Biochemist: The target is a BrnT family toxin from Alphaproteobacteria: MEFEWDEAKDRANRAKHGIGFEEAARVFLAAHVTVAARPGPDGEARWKVLGPLKRGMIAAVIHTDRQGRIRIISARPAKRRERRIYYGTDSPGQT

The starting antibody Fv is: VH: QVQLVQSGAEVKKPGASVKVSCKASGYTFTNDMLNWMRQAPGQGLEWMGWINTNFGVTKYADKFQGRVTFTLDTSISTAYMELSRLRSDDTAVYYCARSDLDLLALDYWGQGTLVTVSS VL: DVVMTQSPLSLPVTLGQPASISCRSSQSLLLVGRYDFLHWYLQKPGQSPQLLIYKASNRFSGVPDRFSGSGSGTDFTLKISRVEAEDVGVYYCMQYRQPPWTFGQGTKLEIK

Predicted structure:
């Protein structure tokens, strides 16, 4: 699996959430849950990956698939409901 | 002290099933992935899959899909691997190993369980 | 699947001398230009594998500093600066970059 992103979005995400997209990519190598996210512009399918980062934080990583490449759009700490989905206390969304 | 202790050696006939246990101690069981590997006599290591110890999400290597099942009993910090429709080429030492979420590496391994399949 | 190729497969070494093991992957193990997901294990006779080096170059806890790892992308090397009797066993490289996780064939280190 290969990754890509917009560098300006990565800088903004670091400033806002303290998470770089190169760090966010590690979530895909851990046990994670994937749910459907709101589509992007023009209806492009987006996915939310819920999984642990270093130090045990659960992250929500929004991405789209670009022909075998994972395009990271945003990464942030998971919200309470999203942590419940990851830990299995709420039903996960579509994968 | 992180420790993974596996169940004892088993002898099975072709067509049977085997269930190997892996009991964890010395760490919080529900924070990691547990991986299963096997090693045929005199051969290298082969990954069979993993289970998330938090809520049991599994991934199986394609070779074992449909024959292997991983389960958990978190109340006793124990994982199980069941392999069905055994063949003689399933004779191997079976290992469980932890994936530490910070390292993303198999940092601690069980002692291994020899499963012998002979007619 | 990512194919891991070790060289040599058999490594007789004189006690106190250096040893070097090569591992090559069929695909890059580098994640996002930052992390090489290549690990090294030692399986001593009659034992389960034990982690030596994680992410190409980091020694695991309790591993002597005579062990070092280097390389990036597709080519990796494990070095032992001075081989000791306790270093005998089979060395495996392993990729943790892309499922399924795969191992090299093993390099058997022996004292000659």
């Amino acid at each position: 699996m290969e990754f890509e992103w917009d560098e300006a979005k990565d800088r903004a995400n670091r400033a806002k959430h303290g998470i770089g997209f190169e760090e966010a990519a590690r979530v895909f190598l851990a046990a994670h849950v994937t749910v459907a996210a709101r589509p992007g512009p023009d209806g492009e399918a987006r996915w939310k990956v819920l999984g642990p980062l270093k130090r045990g934080m659960i992250a929500a990583v929004i991405h789209t698939d670009r022909q075998g490449r994972i395009r990271i759009i945003s990464a942030r700490p998971a919200k309470r409901r999203e942590r419940r989905i990851y830990y299995g206390t709420d039903s996960p969304g579509q994968t | 002290q992180v420790q993974l202790v596996q169940s004892g050696a088993e002898v099975k006939k072709p067509g049977a099933s085997v269930k190997v246990s892996c009991k964890a101690s010395g760490y919080t069981f529900t924070n990691d992935m547990l991986n299963w590997m096997r090693q045929a006599p005199g051969q290298g290591l082969e990954w069979m899959g993993w289970i998330n110890t938090n809520f049991g999400v599994t991934k199986y290597a394609d070779k074992f899909q449909g024959r292997v099942t991983f389960t958990l009993d978190t109340s006793i910090s124990t994982a199980y691997m069941e392999l069905s429709r055994l063949r003689s080429d399933d004779t191997a030492v079976y290992y469980c190993a932890r994936s530490d979420l910070d390292l993303l590496a198999l940092d601690y391994w069980g002692q291994g369980t020899l499963v012998t399949v002979s007619s | 699947d990512v194919v891991m190729t070790q060289s040599p497969l058999s490594l007789p070494v004189t006690l106190g001398q250096p040893a070097s093991i090569s591992c090559r992957s069929s695909q890059s193990l580098l994640l996002v230009g930052r992390y090489d997901f290549l690990h090294w294990y030692l399986q001593k006779p009659g034992q389960s594998p034990q982690l030596l080096i994680y992410k190409a170059s980091n020694r695991f806890s309790g591993v002597p500093d005579r062990f070092s790892g280097s390389g990036s992308g597709t080519d990796f090397t494990l070095k032992i600066s001075r081989v000791e009797a306790e270093d005998v066993g089979v060395y495996y490289c392993m990729q943790y970059r892309q499922p399924p996780w795969t191992f090299g064939q093993g390099t058997k280190l022996e004292i000659k």

Structural biologist: All structures and binding outcomes here come from a model's predictions, and none is measured.

Biochemist: Numbering each chain sequentially, with H: for heavy, L: for light and no prefix for the target, what do L:Leu31Asp and L:Pro99Ile do?

Structural biologist: They are predicted to diminish binding sharply. L:Leu31 rests against Phe3, Ala25 and Arg26, while L:Pro99 only grazes Met1. The variant cannot be placed reliably, but burying a charge in that largely nonpolar patch is a plausible cost.

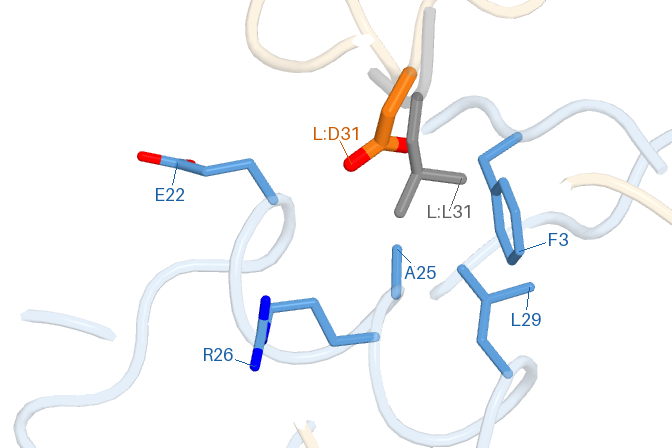
L:Leu31Asp overlaid on the earlier pose, with the old side chain gray, the new orange, and target residues including Phe3, Ala25 and Arg26 blue. Only one of the repeated predictions is pictured each time, with dashes for its possible hydrogen bonds; the discussion ignores those that don't recur across predictions.

Biochemist: What about H:Asn54Asp with L:Leu31Glu?

Structural biologist: That gives a far poorer predicted binder, again with an uncertain pose. A second acid at L:31 suggests the same problem, although H:Asn54, which lies against Tyr87, changes too.

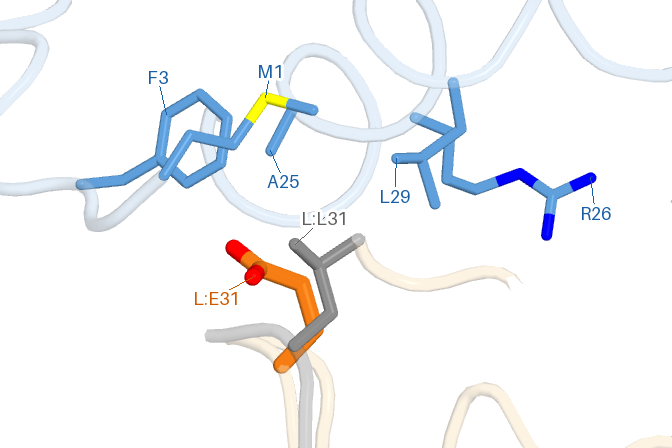
L:Leu31Glu overlaid on the earlier pose near Phe3, Ala25 and Arg26.

Biochemist: And H:Leu104Gln with L:Trp101Leu?

Structural biologist: By the model, binding is much less likely. H:Leu104 covers Arg26, Leu29 and Ala30, and L:Trp101 brushes Leu29. Polar glutamine may suit that surface badly, but there is no dependable pose to check.

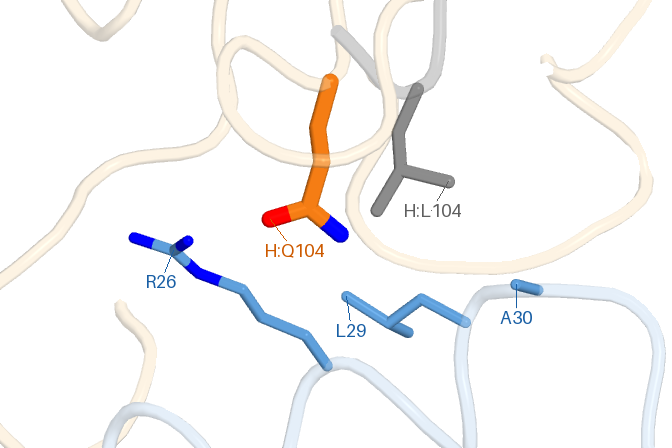
H:Leu104Gln beside Arg26, Leu29 and Ala30.

Biochemist: How do H:Phe55Val and L:Trp101Met fare?

Structural biologist: Predicted binding is about level, so the start remains the incumbent. Valine keeps Tyr86 and Tyr87 but gives up Val33 and Gly88, and methionine makes no lasting contact. Gains elsewhere, including a salt bridge from H:Asp32 to Arg55, may compensate.

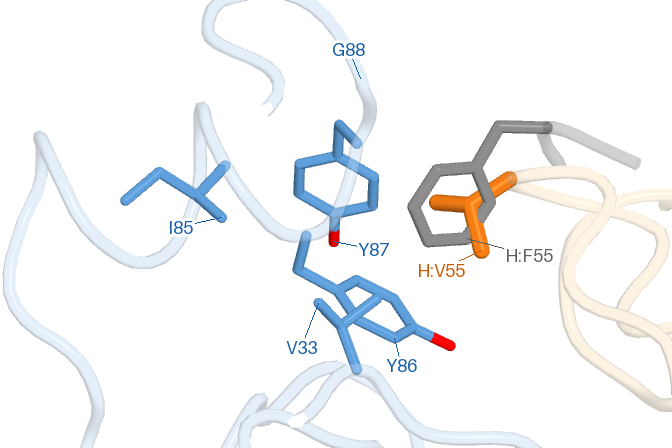
H:Phe55Val with Val33, Tyr86 and Tyr87.

Biochemist: What does L:Leu31Phe do?

Structural biologist: It is predicted to boost binding, and the variant becomes the incumbent. The ring keeps Phe3, Ala25 and Arg26 and also reaches Leu29, probably filling the nonpolar patch more completely. The pose shifts, bringing H:Trp50 onto Ala30 and taking L:Tyr35 off Arg26.

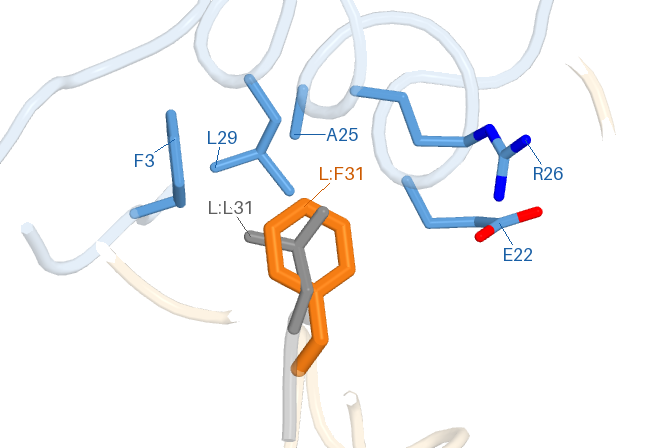
L:Leu31Phe among Phe3, Ala25, Arg26 and Leu29.

Biochemist: What comes of H:Met33Asp with H:Phe55Ala?

Structural biologist: A better predicted binder, so both carry forward. Where methionine leans on Ala30 and Ala31, aspartate hydrogen-bonds to the Ala31 backbone. Alanine touches Tyr86 and Tyr87, whereas the phenylalanine now reaches only Tyr87. H:Asp32 also pairs with Arg55, and H:Val57 meets Val33. Either mutation could be responsible.

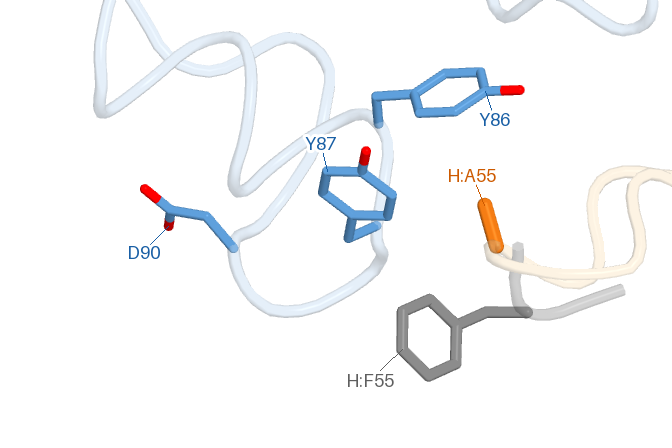
H:Phe55Ala beside Tyr86 and Tyr87.

Biochemist: How about H:Leu104Phe and L:Arg97Ala?

Structural biologist: They make binding far less likely, by the model. Phenylalanine keeps leucine's contacts with Arg26 and Leu29, but alanine forfeits arginine's salt bridge to Glu2 and hydrogen bond to the Met1 backbone. I suspect that loss, though nearby heavy-chain contacts also disappear, including the bridge from H:Asp100 to Arg55.

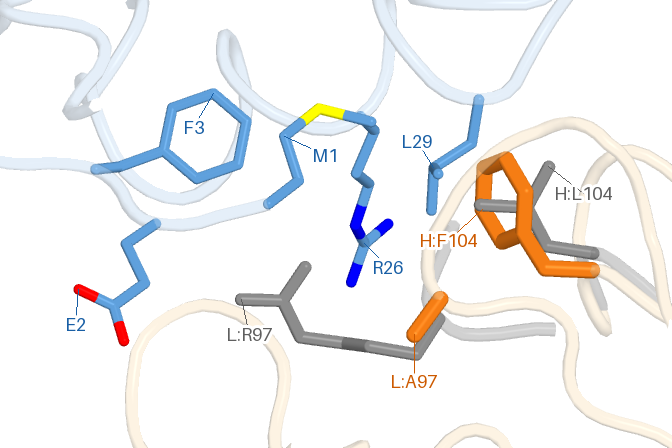
H:Leu104Phe and L:Arg97Ala with Met1, Glu2, Arg26 and Leu29.

Biochemist: And the round with H:Trp50Leu and L:Arg34Tyr?

Structural biologist: The pair is predicted to boost binding and joins the incumbent. Leucine keeps only Ala31 of tryptophan's Leu29, Ala30 and Ala31, while tyrosine stays against Glu22 without the salt bridge. Those losses don't explain the gain, though a possible repulsion between L:Lys55 and Arg26 also goes.

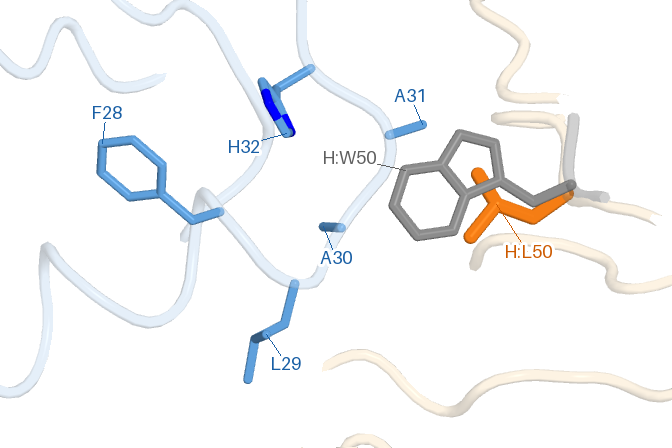
H:Trp50Leu near Leu29, Ala30 and Ala31.

Biochemist: What happens with H:Asp33Gly and H:Leu50Val?

Structural biologist: The result is a poorer predicted binder. Glycine loses the hydrogen bond to the Ala31 backbone, and valine scarcely reaches that residue. Shrinking both side chains probably leaves this loop loosely held, even though H:Asn52 picks up a bond to it.

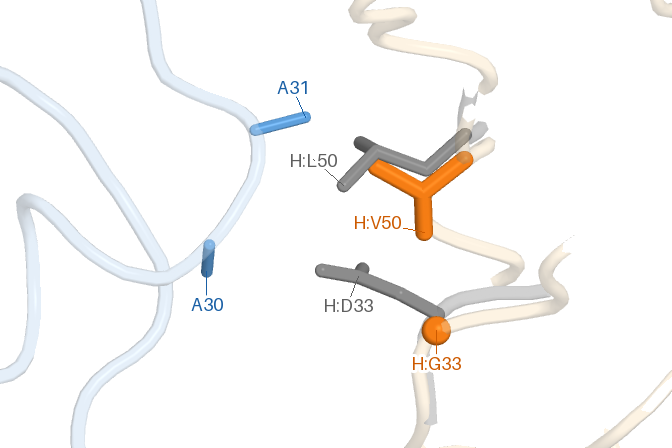
H:Asp33Gly and H:Leu50Val beside Ala30 and Ala31.

Biochemist: What about L:Tyr34Arg with L:Phe37Leu?

Structural biologist: By the model, this variant is more likely to bind, and it takes over as incumbent. The restored arginine regains its salt bridge with Glu22, despite lying near positively charged Arg14. Leucine touches Leu29 more lightly than phenylalanine does. The charge pair is an appealing explanation, but neither mutation is tested alone.

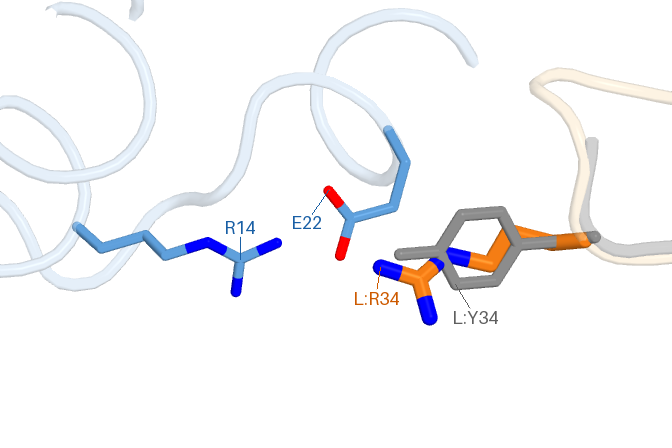
L:Tyr34Arg with Arg14 and Glu22.

Biochemist: How do H:Leu50His and L:Gln98Lys compare?

Structural biologist: Predicted binding hardly moves, and the incumbent stays. Histidine adds Ala30 to the Ala31 contact, while lysine loses glutamine's hydrogen bond to the Met1 backbone. H:Asp32 and H:Asp100 also release Arg55, so gains and losses may cancel.

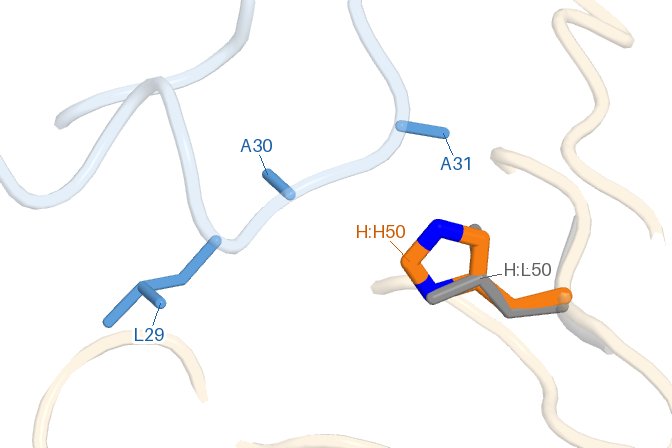
H:Leu50His near Ala30 and Ala31.

Biochemist: And H:Asn52Trp with L:Arg97Phe?

Structural biologist: Together they are predicted to diminish binding greatly. Tryptophan lies against Pro52 and Tyr86 but lacks asparagine's hydrogen bond to Tyr86. Phenylalanine touches Met1 without arginine's bonds to Met1 and Glu2. Aromatic bulk seems a poor substitute for these polar links.

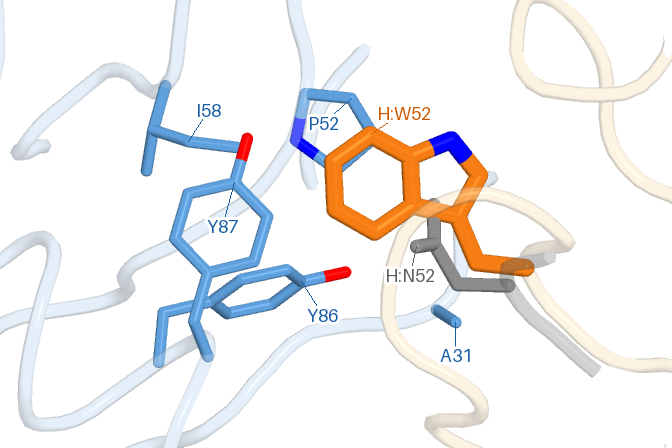
H:Asn52Trp beside Pro52 and Tyr86.

Biochemist: What do L:Phe31Ile and L:Val32Phe give?

Structural biologist: A much poorer predicted binder. Isoleucine loses Ala25 and Arg26 and only skims Phe3 and Leu29. The new ring at L:32 adds Ala25 to valine's Phe3, Trp5 and Glu22, but apparently cannot replace the ring next door, and may crowd that position.

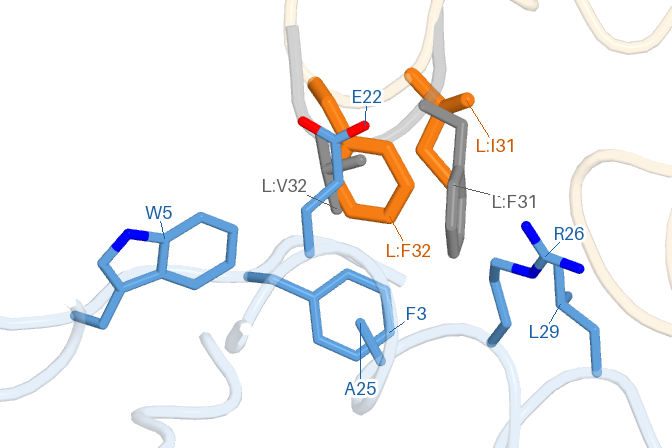
L:Phe31Ile and L:Val32Phe with Phe3, Trp5, Ala25 and Leu29.

Biochemist: How does the round with H:Leu101Phe and L:Tyr96Arg go?

Structural biologist: Binding is about as likely as before, by the model, so neither is kept. Phenylalanine trades Arg55 for Glu23, Arg26, Leu53 and Lys54, and arginine turns a glancing Leu29 contact into a hydrogen bond to its backbone. H:Asp102 switches to Arg26 and Lys54, but the Arg55 salt bridges vanish, perhaps offsetting the gains.

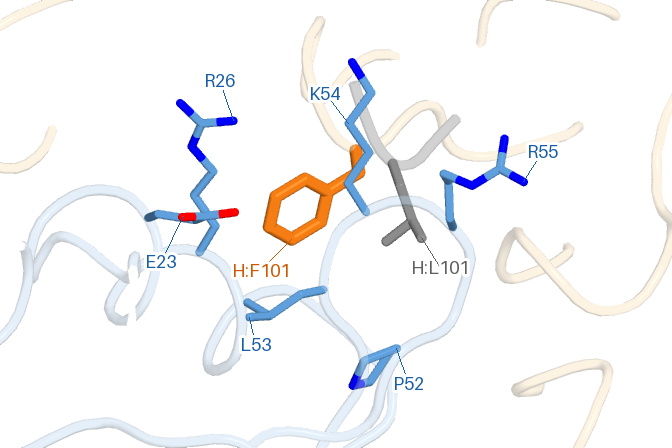
H:Leu101Phe among Glu23, Arg26, Lys54 and Arg55.

Biochemist: What about L:Val32Thr?

Structural biologist: It leaves predicted binding essentially unchanged, and valine stays. Threonine, similar in shape, holds Trp5 and Glu22 but loses Phe3, suggesting that this particular contact is dispensable.

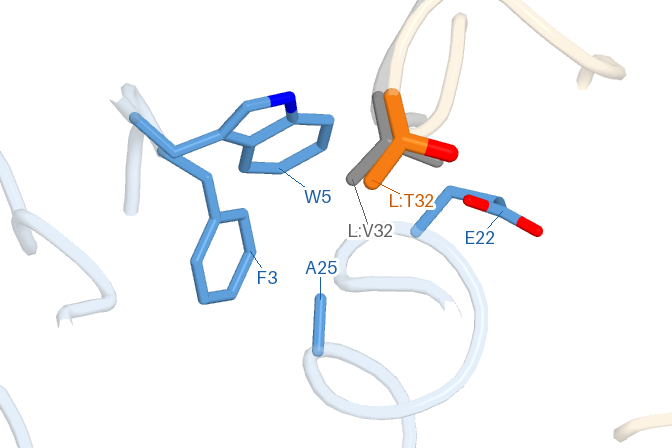
L:Val32Thr near Phe3, Trp5 and Glu22.

Biochemist: And L:Val32Leu with L:Arg97Leu?

Structural biologist: The model finds this variant far less likely to bind. L:Leu32 keeps valine's contacts and adds Ala25, whereas L:Leu97 loses the bonds to Met1 and Glu2. Every round replacing L:Arg97 suffers heavily, which implicates it, although another mutation always comes along.

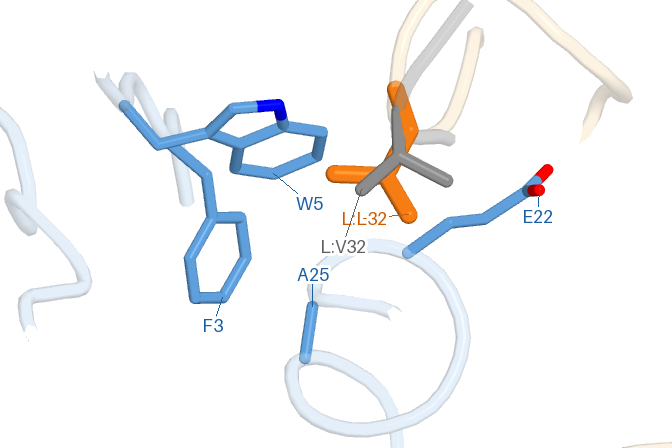
L:Val32Leu with Phe3, Trp5, Glu22 and Ala25.

Biochemist: Which design is best overall?

Structural biologist: The incumbent carrying H:Met33Asp, H:Trp50Leu, H:Phe55Ala, L:Leu31Phe and L:Phe37Leu. It is a far better predicted binder than the start, with a confidently modelled interface: VH: QVQLVQSGAEVKKPGASVKVSCKASGYTFTNDDLNWMRQAPGQGLEWMGLINTNAGVTKYADKFQGRVTFTLDTSISTAYMELSRLRSDDTAVYYCARSDLDLLALDYWGQGTLVTVSS VL: DVVMTQSPLSLPVTLGQPASISCRSSQSLLFVGRYDLLHWYLQKPGQSPQLLIYKASNRFSGVPDRFSGSGSGTDFTLKISRVEAEDVGVYYCMQYRQPPWTFGQGTKLEIK

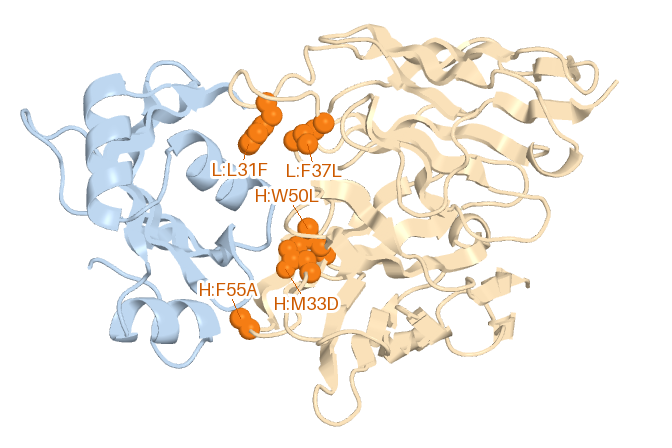
The final complex, with the target pale blue, the binder pale orange and side chains differing from the start as orange spheres.

Biochemist: So what does this target want from a binder?

Structural biologist: Most clearly, the predictions favor phenylalanine at L:31, against Phe3, Ala25, Arg26 and Leu29. Paired mutations suggest arginines at L:97 for Met1 and Glu2 and at L:34 for Glu22. Either valine or threonine serves at L:32.

In the heavy chain, again judging from pairs, they favor hydrogen bonds from H:Asp33 to the Ala31 backbone and from H:Asn52 to Tyr86, with leucine at H:50 on Ala31, alanine at H:55 by Tyr86 and Tyr87, and leucine at H:104 over Arg26 and Leu29. H:Asp32, H:Asp100 and H:Asp102 surround Arg55, though those bridges seem exchangeable for other contacts.

The predictions argue against acids at L:31, moving its ring to L:32, nonpolar replacements for L:Arg97, and trimming H:33 and H:50 further together. Glutamine or phenylalanine at H:104 and tryptophan at H:52 are also suspect.